Researcher: The target is acyl carrier protein.

Target sequence: MPETIEERVLKVIAKTQRIPVETVTPQSSFEELGIDSMDSINILFDLESEFEVEIDDEQARHIRYVHEMIAGVTKLLEAKEKASQES

Starting minibinder: QSLEEIIERLFERGGIGDMSEAVRELLEELDADDEDLIEFLESLGDDMSIEEFLEQLQEYLKEMMRDQGDVSDEAIELYKALRRAHRREKRRQQ

Here is the predicted structure of the unmutated complex.
Amino acid sequence: MPETIEERVLKVIAKTQRIPVETVTPQSSFEELGIDSMDSINILFDLESEFEVEIDDEQARHIRYVHEMIAGVTKLLEAKEKASQES
Amino acid sequence: QSLEEIIERLFERGGIGDMSEAVRELLEELDADDEDLIEFLESLGDDMSIEEFLEQLQEYLKEMMRDQGDVSDEAIELYKALRRAHRREKRRQQ
């Protein structure tokens, strides 16, 4: 069974931060997980690699919760899929 | 023009760049007032790969965050452009 976008995002965060994946939930805040601004940039870059998308780092700098990151990736993938169908 | 495009040009053909030339062009594009970033960039060794540049810039940013609690927007913009240029270079080589 394919992993969900949420599951894949949680795994990327856990891998990048070198923490157990079970400690990362959609409700987790970056503050609770010890994710600073530099960590966020590295996580976004790893997400870009995982999902093969480009993430606008300017918009992402204001993210404070894991679920916001999941929502952002989901939107990007939906937009990417829609663009390919219209071309 | 973008920082990413400048970086890609400077590290073309195997990723070894002339850091004197790279620093000059990057400082012009950044139009930076950040004296710490400028000093860091001017302190880099001569020839280095894009991977070496990434490692040094990441170390610099972590030290600034630790010591001063913040980093400039110019420094973050450069780091993101450098990471993106590196990713595109790796994909071209595959």

Modeller: All structures and outcomes here are computed predictions, with no laboratory measurement behind them.

Researcher: Is the binder mutation Glu4→Val predicted to be deleterious to binding?

Modeller: No, advantageous, and it becomes the reference. Neither side chain at this helix 1 position keeps contact with the target. Elsewhere, binder Gln58 now touches target Met38 and hydrogen-bonds to Asn42, while binder Glu77 nears the similarly charged target Asp57. The contacts don't explain this remote effect.

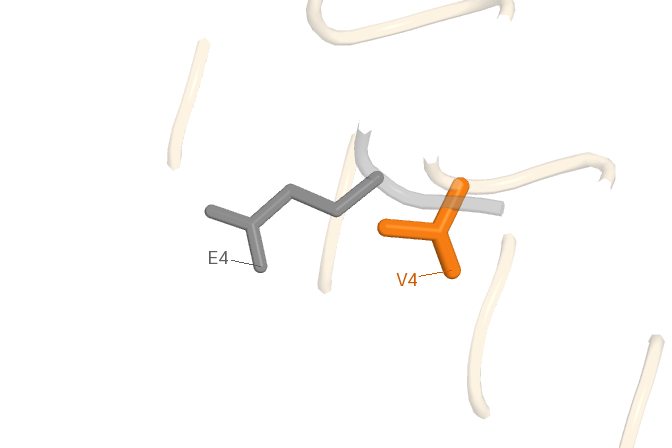
Glu4→Val, with the old side chain gray and the new orange; target residues, blue in close-ups, are too distant to appear. Dashes in these pictures mark polar contacts in a single prediction; the description keeps to bonds found in a majority of the models.

Researcher: Verdict on Lys80→Phe?

Modeller: Neutral in the prediction, so the reference stands. In helix 5, lysine touches target Ile41 and forms a salt bridge with Asp57. Phenylalanine, in a different pose, lies against target Leu44, Phe45 and Asp57. Nonpolar contact may offset the lost charge pair.

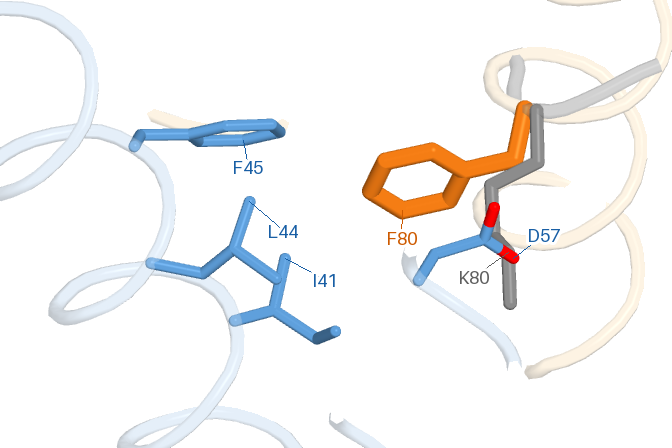
Lys80→Phe near target Ile41, Leu44, Phe45 and Asp57, with the old binder overlaid on the new pose.

Researcher: Is the Gln58→Met variant predicted to be the better binder?

Modeller: No, worse, and it is dropped. The helix 4 glutamine touches target Met38 and hydrogen-bonds to Asn42. Methionine is poorly suited to that bond, but the variant cannot be placed reliably, so the cause is uncertain.

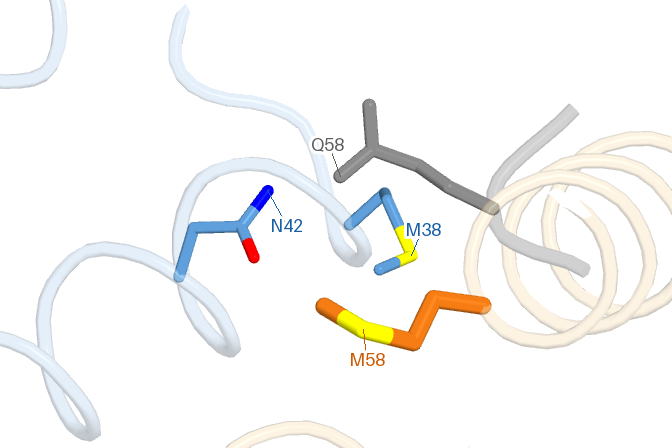
Gln58→Met near target Met38 and Asn42, with the variant overlaid on the earlier pose.

Researcher: Arg83→Asn with Arg84→Tyr would impair recognition of the target. True?

Modeller: True, predicted recognition falls sharply, so we keep neither. Both helix 5 arginines rest against target Phe45, and Arg83 also hydrogen-bonds to Asn42 and pairs with Asp46. The variant's placement is unreliable. Losing positive charge beside an acidic surface may hurt, but the mutations aren't separated.

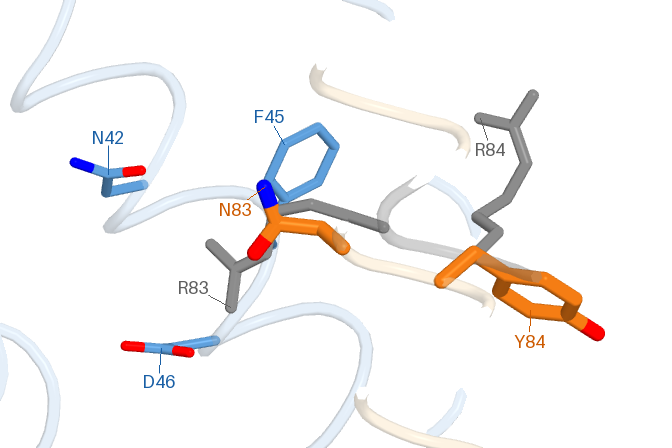
Arg83→Asn and Arg84→Tyr near target Asn42, Phe45 and Asp46.

Researcher: Are Gln58→His, Asp73→Gln, Ile76→Met and Arg84→Tyr together expected to harm binding?

Modeller: Yes, severely, and the reference stays. Besides altering binder positions 58 and 84 again, they remove Asp73's salt bridge with target Arg61 and replace Ile76, which touches target Ile41. No dependable complex emerges to show which matters.

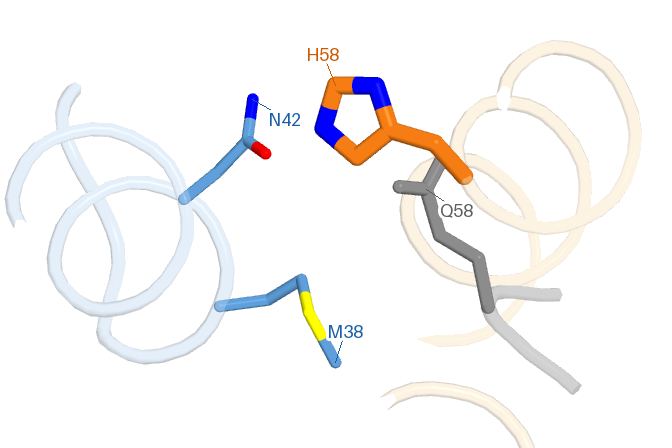
Gln58→His near target Met38 and Asn42.

Researcher: What is the verdict on Val4→Pro, Gln58→Ser, Tyr60→Phe and Arg83→Met?

Modeller: Predicted detrimental, so they are discarded. Binder Val4 and Tyr60 have no lasting target contact, whereas Gln58 and Arg83 both hydrogen-bond to target Asn42. Losing those bonds could matter, as could proline disturbing helix 1, but the new pose is too uncertain to tell.

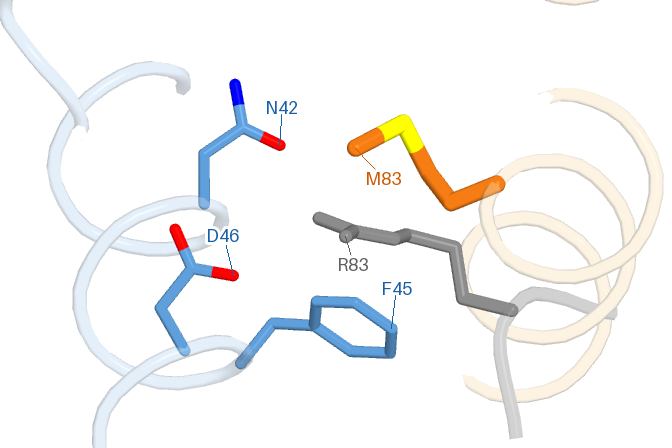
Arg83→Met near target Asn42, Phe45 and Asp46.

Researcher: Does Met64→Val with Glu77→Ala and Tyr79→Lys make a better binder?

Modeller: No, it is predicted far worse and set aside. Binder Met64 makes no consistent target contact, and removing Glu77 should ease repulsion from target Asp57. Binder Tyr79, though, covers target Met38 and Ile41 and hydrogen-bonds to Asn42. Lysine plausibly suits that greasy patch poorly, although no reliable pose confirms it.

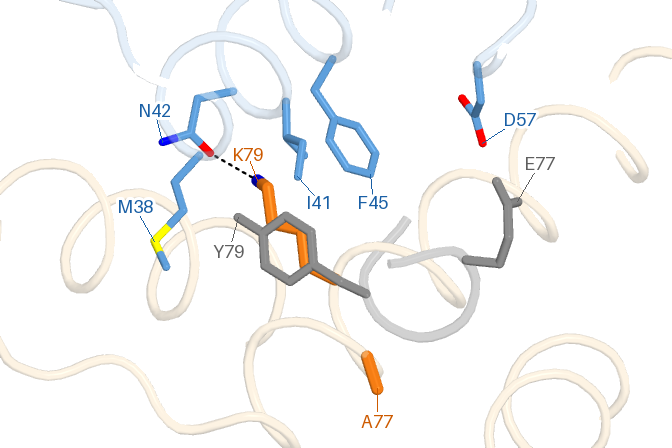
Tyr79→Lys and Glu77→Ala near target Met38, Ile41, Asn42, Phe45 and Asp57.

Researcher: Would Leu61→Phe, Ile76→Val and Tyr79→Gln impair recognition?

Modeller: Yes, the prediction worsens, and none is kept. Binder Leu61 meets target Met38, Ile76 meets target Ile41, and Tyr79 meets both. The mutations reshape this nonpolar cover together, perhaps spoiling the fit, and the variant finds no trustworthy placement.

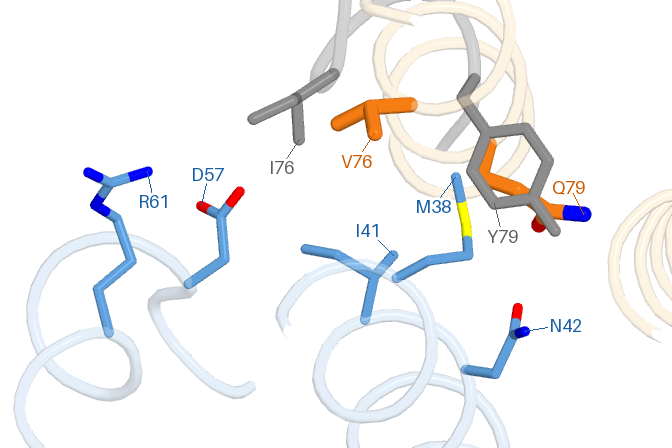
Tyr79→Gln and Ile76→Val near target Met38, Ile41, Asn42, Asp57 and Arg61.

Researcher: Is combining Gln58→Arg, Met65→Phe, Ile76→Val and Arg83→Glu deleterious?

Modeller: Yes, strongly so in the prediction, leaving the reference unchanged. Binder Met65, in helix 4, lies against target Ser37 and Met38, and phenylalanine is stiffer. Glutamate at binder position 83 could repel target Asp46, the arginine's partner. With the pose unresolved, no single mutation can be blamed.

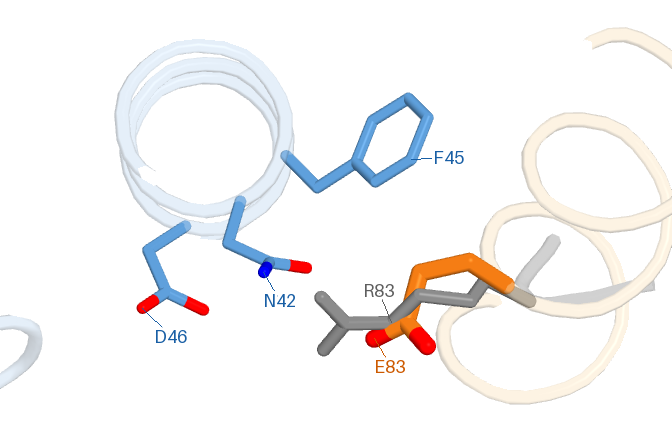
Arg83→Glu near target Asn42, Phe45 and Asp46.

Researcher: And the verdict on Gln1→Ser with Lys62→Ser?

Modeller: Predicted beneficial, and this is the new reference. The binder's first residue makes no persistent target contact either way. At binder position 62, in helix 4, serine touches target Met38 just as lysine does. The contacts offer no explanation for the gain.

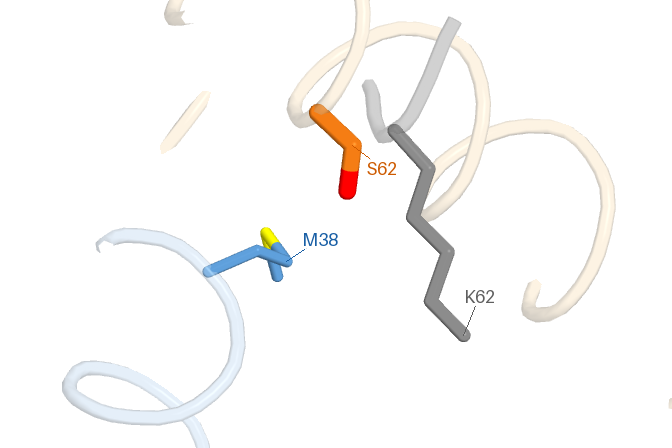
Lys62→Ser beside target Met38.

Researcher: Is a variant with Gln58→Ser, Lys80→Phe and Arg87→Gln predicted to bind better?

Modeller: Yes, better, and all are carried forward. The pose shifts. Binder Ser58 only grazes target Met38 and lacks the bond to Asn42. Binder Phe80 gives up salt bridges with target Glu48 and Asp57 to lie against Ile41, Phe45 and Asp57. Binder Gln87, in helix 5, still touches target Phe45 and adds a hydrogen bond to Glu48, which also pairs with binder Arg84. Binder Met65 leaves target Met38 and Ile41 and reaches Asp36.

Phe80 is neutral alone in the earlier trial, so its value may depend on its surroundings.

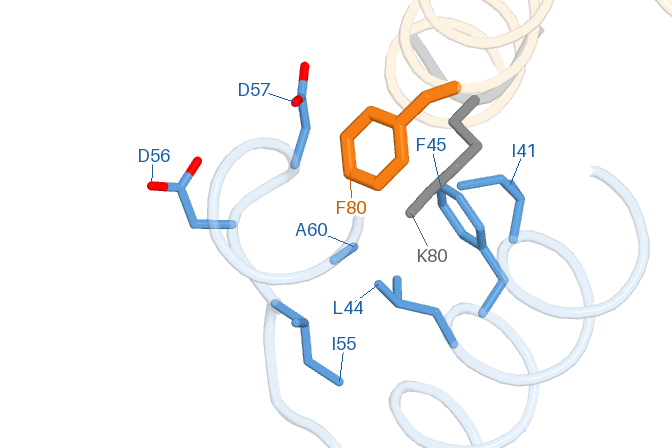
Lys80→Phe near target Ile41, Leu44, Phe45 and Asp57, with the old binder overlaid on the new pose.

Researcher: Glu77→Arg with Arg83→Leu would impair recognition. True?

Modeller: Not true; predicted recognition holds steady, and so does the reference. Binder Leu83 keeps the contact with target Phe45 but loses the bond to Asn42. Binder Arg77 presses against the likewise positive target Arg61, which glutamate only brushes, while binder Asp73 gains a salt bridge to that arginine. Gains and losses may cancel.

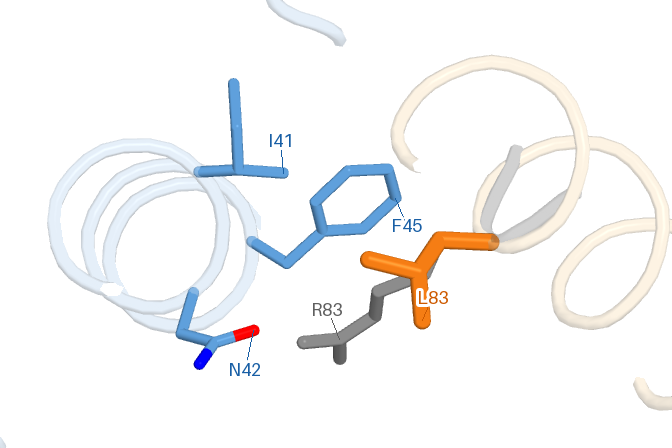
Arg83→Leu near target Ile41, Asn42 and Phe45.

Researcher: Are Glu77→Met and Phe80→Thr deleterious to binding?

Modeller: Yes, as modelled, so they are dropped. Binder position 77 loses its faint contact with target Arg61. Binder Thr80 touches target Asp57 but no longer reaches Ile41 or Phe45. Losing the ring's nonpolar cover is the likelier cause, though it isn't isolated.

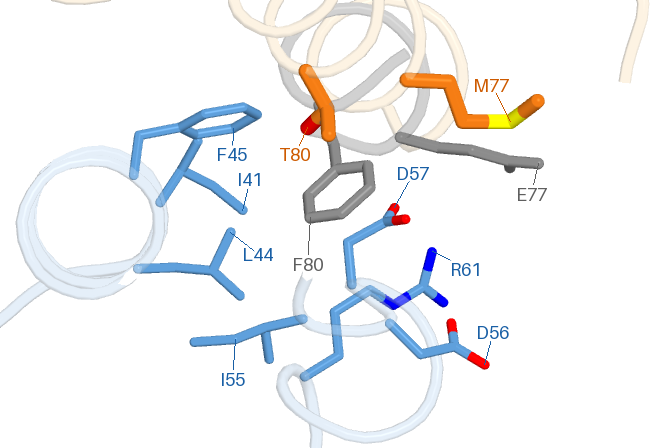
Phe80→Thr and Glu77→Met near target Ile41, Phe45, Asp57 and Arg61.

Researcher: Verdict on Ser62→Met?

Modeller: Highly detrimental in the prediction, so serine stays. It only skims target Met38, and methionine holds no regular target contact. So small a contact change doesn't account for so large a loss.

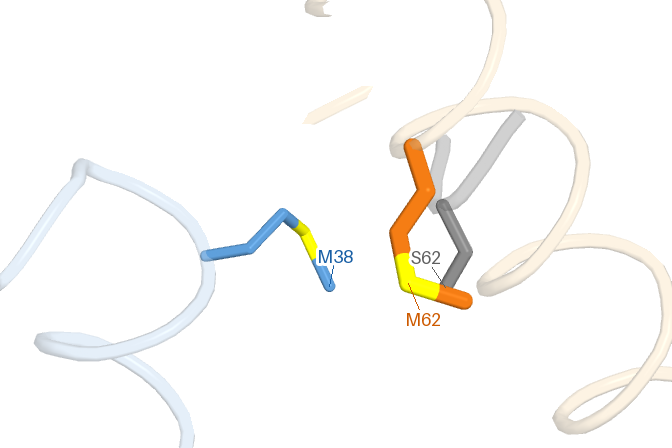
Ser62→Met beside target Met38.

Researcher: Is the variant with Leu61→Gly, Ser62→Lys, Met65→Glu and Ile76→Leu predicted to be the better binder?

Modeller: Yes, and it becomes the reference. Binder Gly61 keeps little of leucine's contact with target Met38, but Lys62 now forms salt bridges with target Asp36 and Asp39. Where methionine merely rests against target Asp36 and Ser37, binder Glu65 hydrogen-bonds to Ser37's side chain and backbone, despite nearby Asp36's like charge. Binder Leu76 preserves the contacts with target Ser37, Met38 and Ile41, while binder Arg84 loses a salt bridge to target Glu54.

The new polar bonds may outweigh the losses. Earlier designs carry Lys62 without these salt bridges, so its neighbours or the pose probably matter.

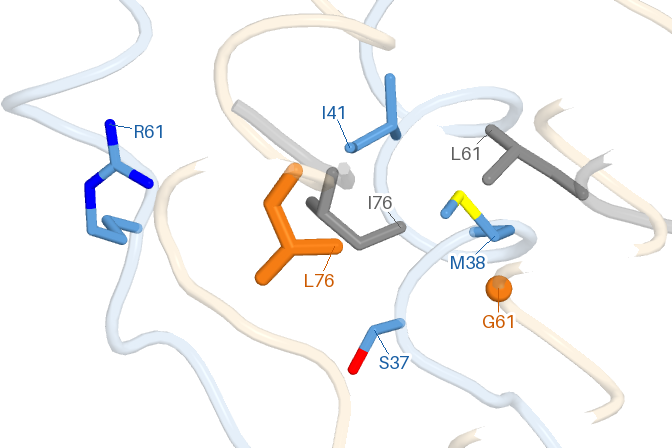
Ile76→Leu and Leu61→Gly near target Ser37, Met38, Ile41 and Arg61.

Researcher: Would Lys62→Gln, Leu76→Lys and Tyr79→Arg impair recognition?

Modeller: Yes, predicted recognition drops steeply, and none is kept. Binder Gln62 lacks the charge to pair with target Asp36 and Asp39, and the other mutations put charges where the binder covers target Met38 and Ile41. Either could hurt, but no credible pose emerges.

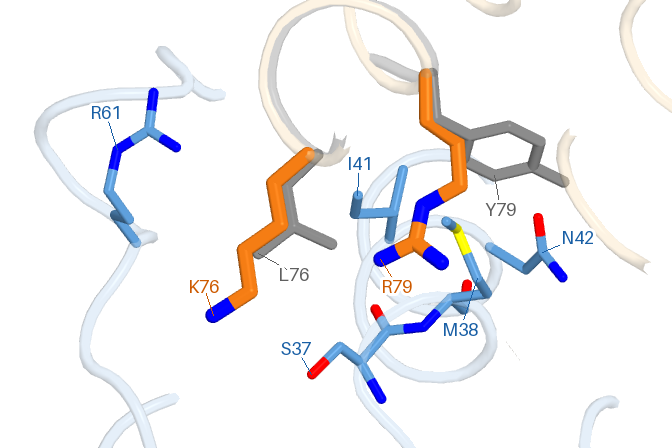
Tyr79→Arg and Leu76→Lys near target Ser37, Met38, Ile41 and Asn42, with the variant overlaid on the earlier pose.

Researcher: Which design is best overall?

Modeller: The reference from the Leu61→Gly trial, predicted to bind far better than the start, with a confidently modelled interface. It carries Gln1→Ser, Glu4→Val, Gln58→Ser, Leu61→Gly, Met65→Glu, Ile76→Leu, Lys80→Phe and Arg87→Gln, with Lys62 restored.

Final sequence: SSLVEIIERLFERGGIGDMSEAVRELLEELDADDEDLIEFLESLGDDMSIEEFLEQLSEYGKEMERDQGDVSDEALELYFALRRAHQREKRRQQ

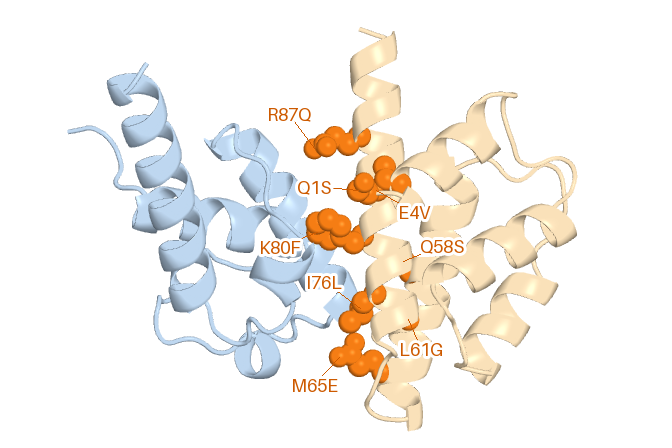
The final complex, with the target pale blue, the binder pale orange and side chains differing from the start as orange spheres.

Researcher: What does this target want from a binder?

Modeller: The predictions favor nonpolar cover over target Met38, Ile41 and Phe45, supplied by binder Leu76 and the aromatic Tyr79 and Phe80. Around it they favor matched polar groups. On helix 4, Lys62 offers positive charge to target Asp36 and Asp39, and Glu65 accepts hydrogen bonds from target Ser37. On helix 5, Tyr79 and Arg83 bond to target Asn42, while Arg84 and Gln87 flank target Phe45 and engage Glu48.

They disfavor methionine at binder position 62 and, in the earlier pose, at 58. Combinations that put charge at 76 or 79, remove the ring at 79, shrink 80 to threonine, or replace Arg84 also fare poorly, though those warnings rest on grouped mutations.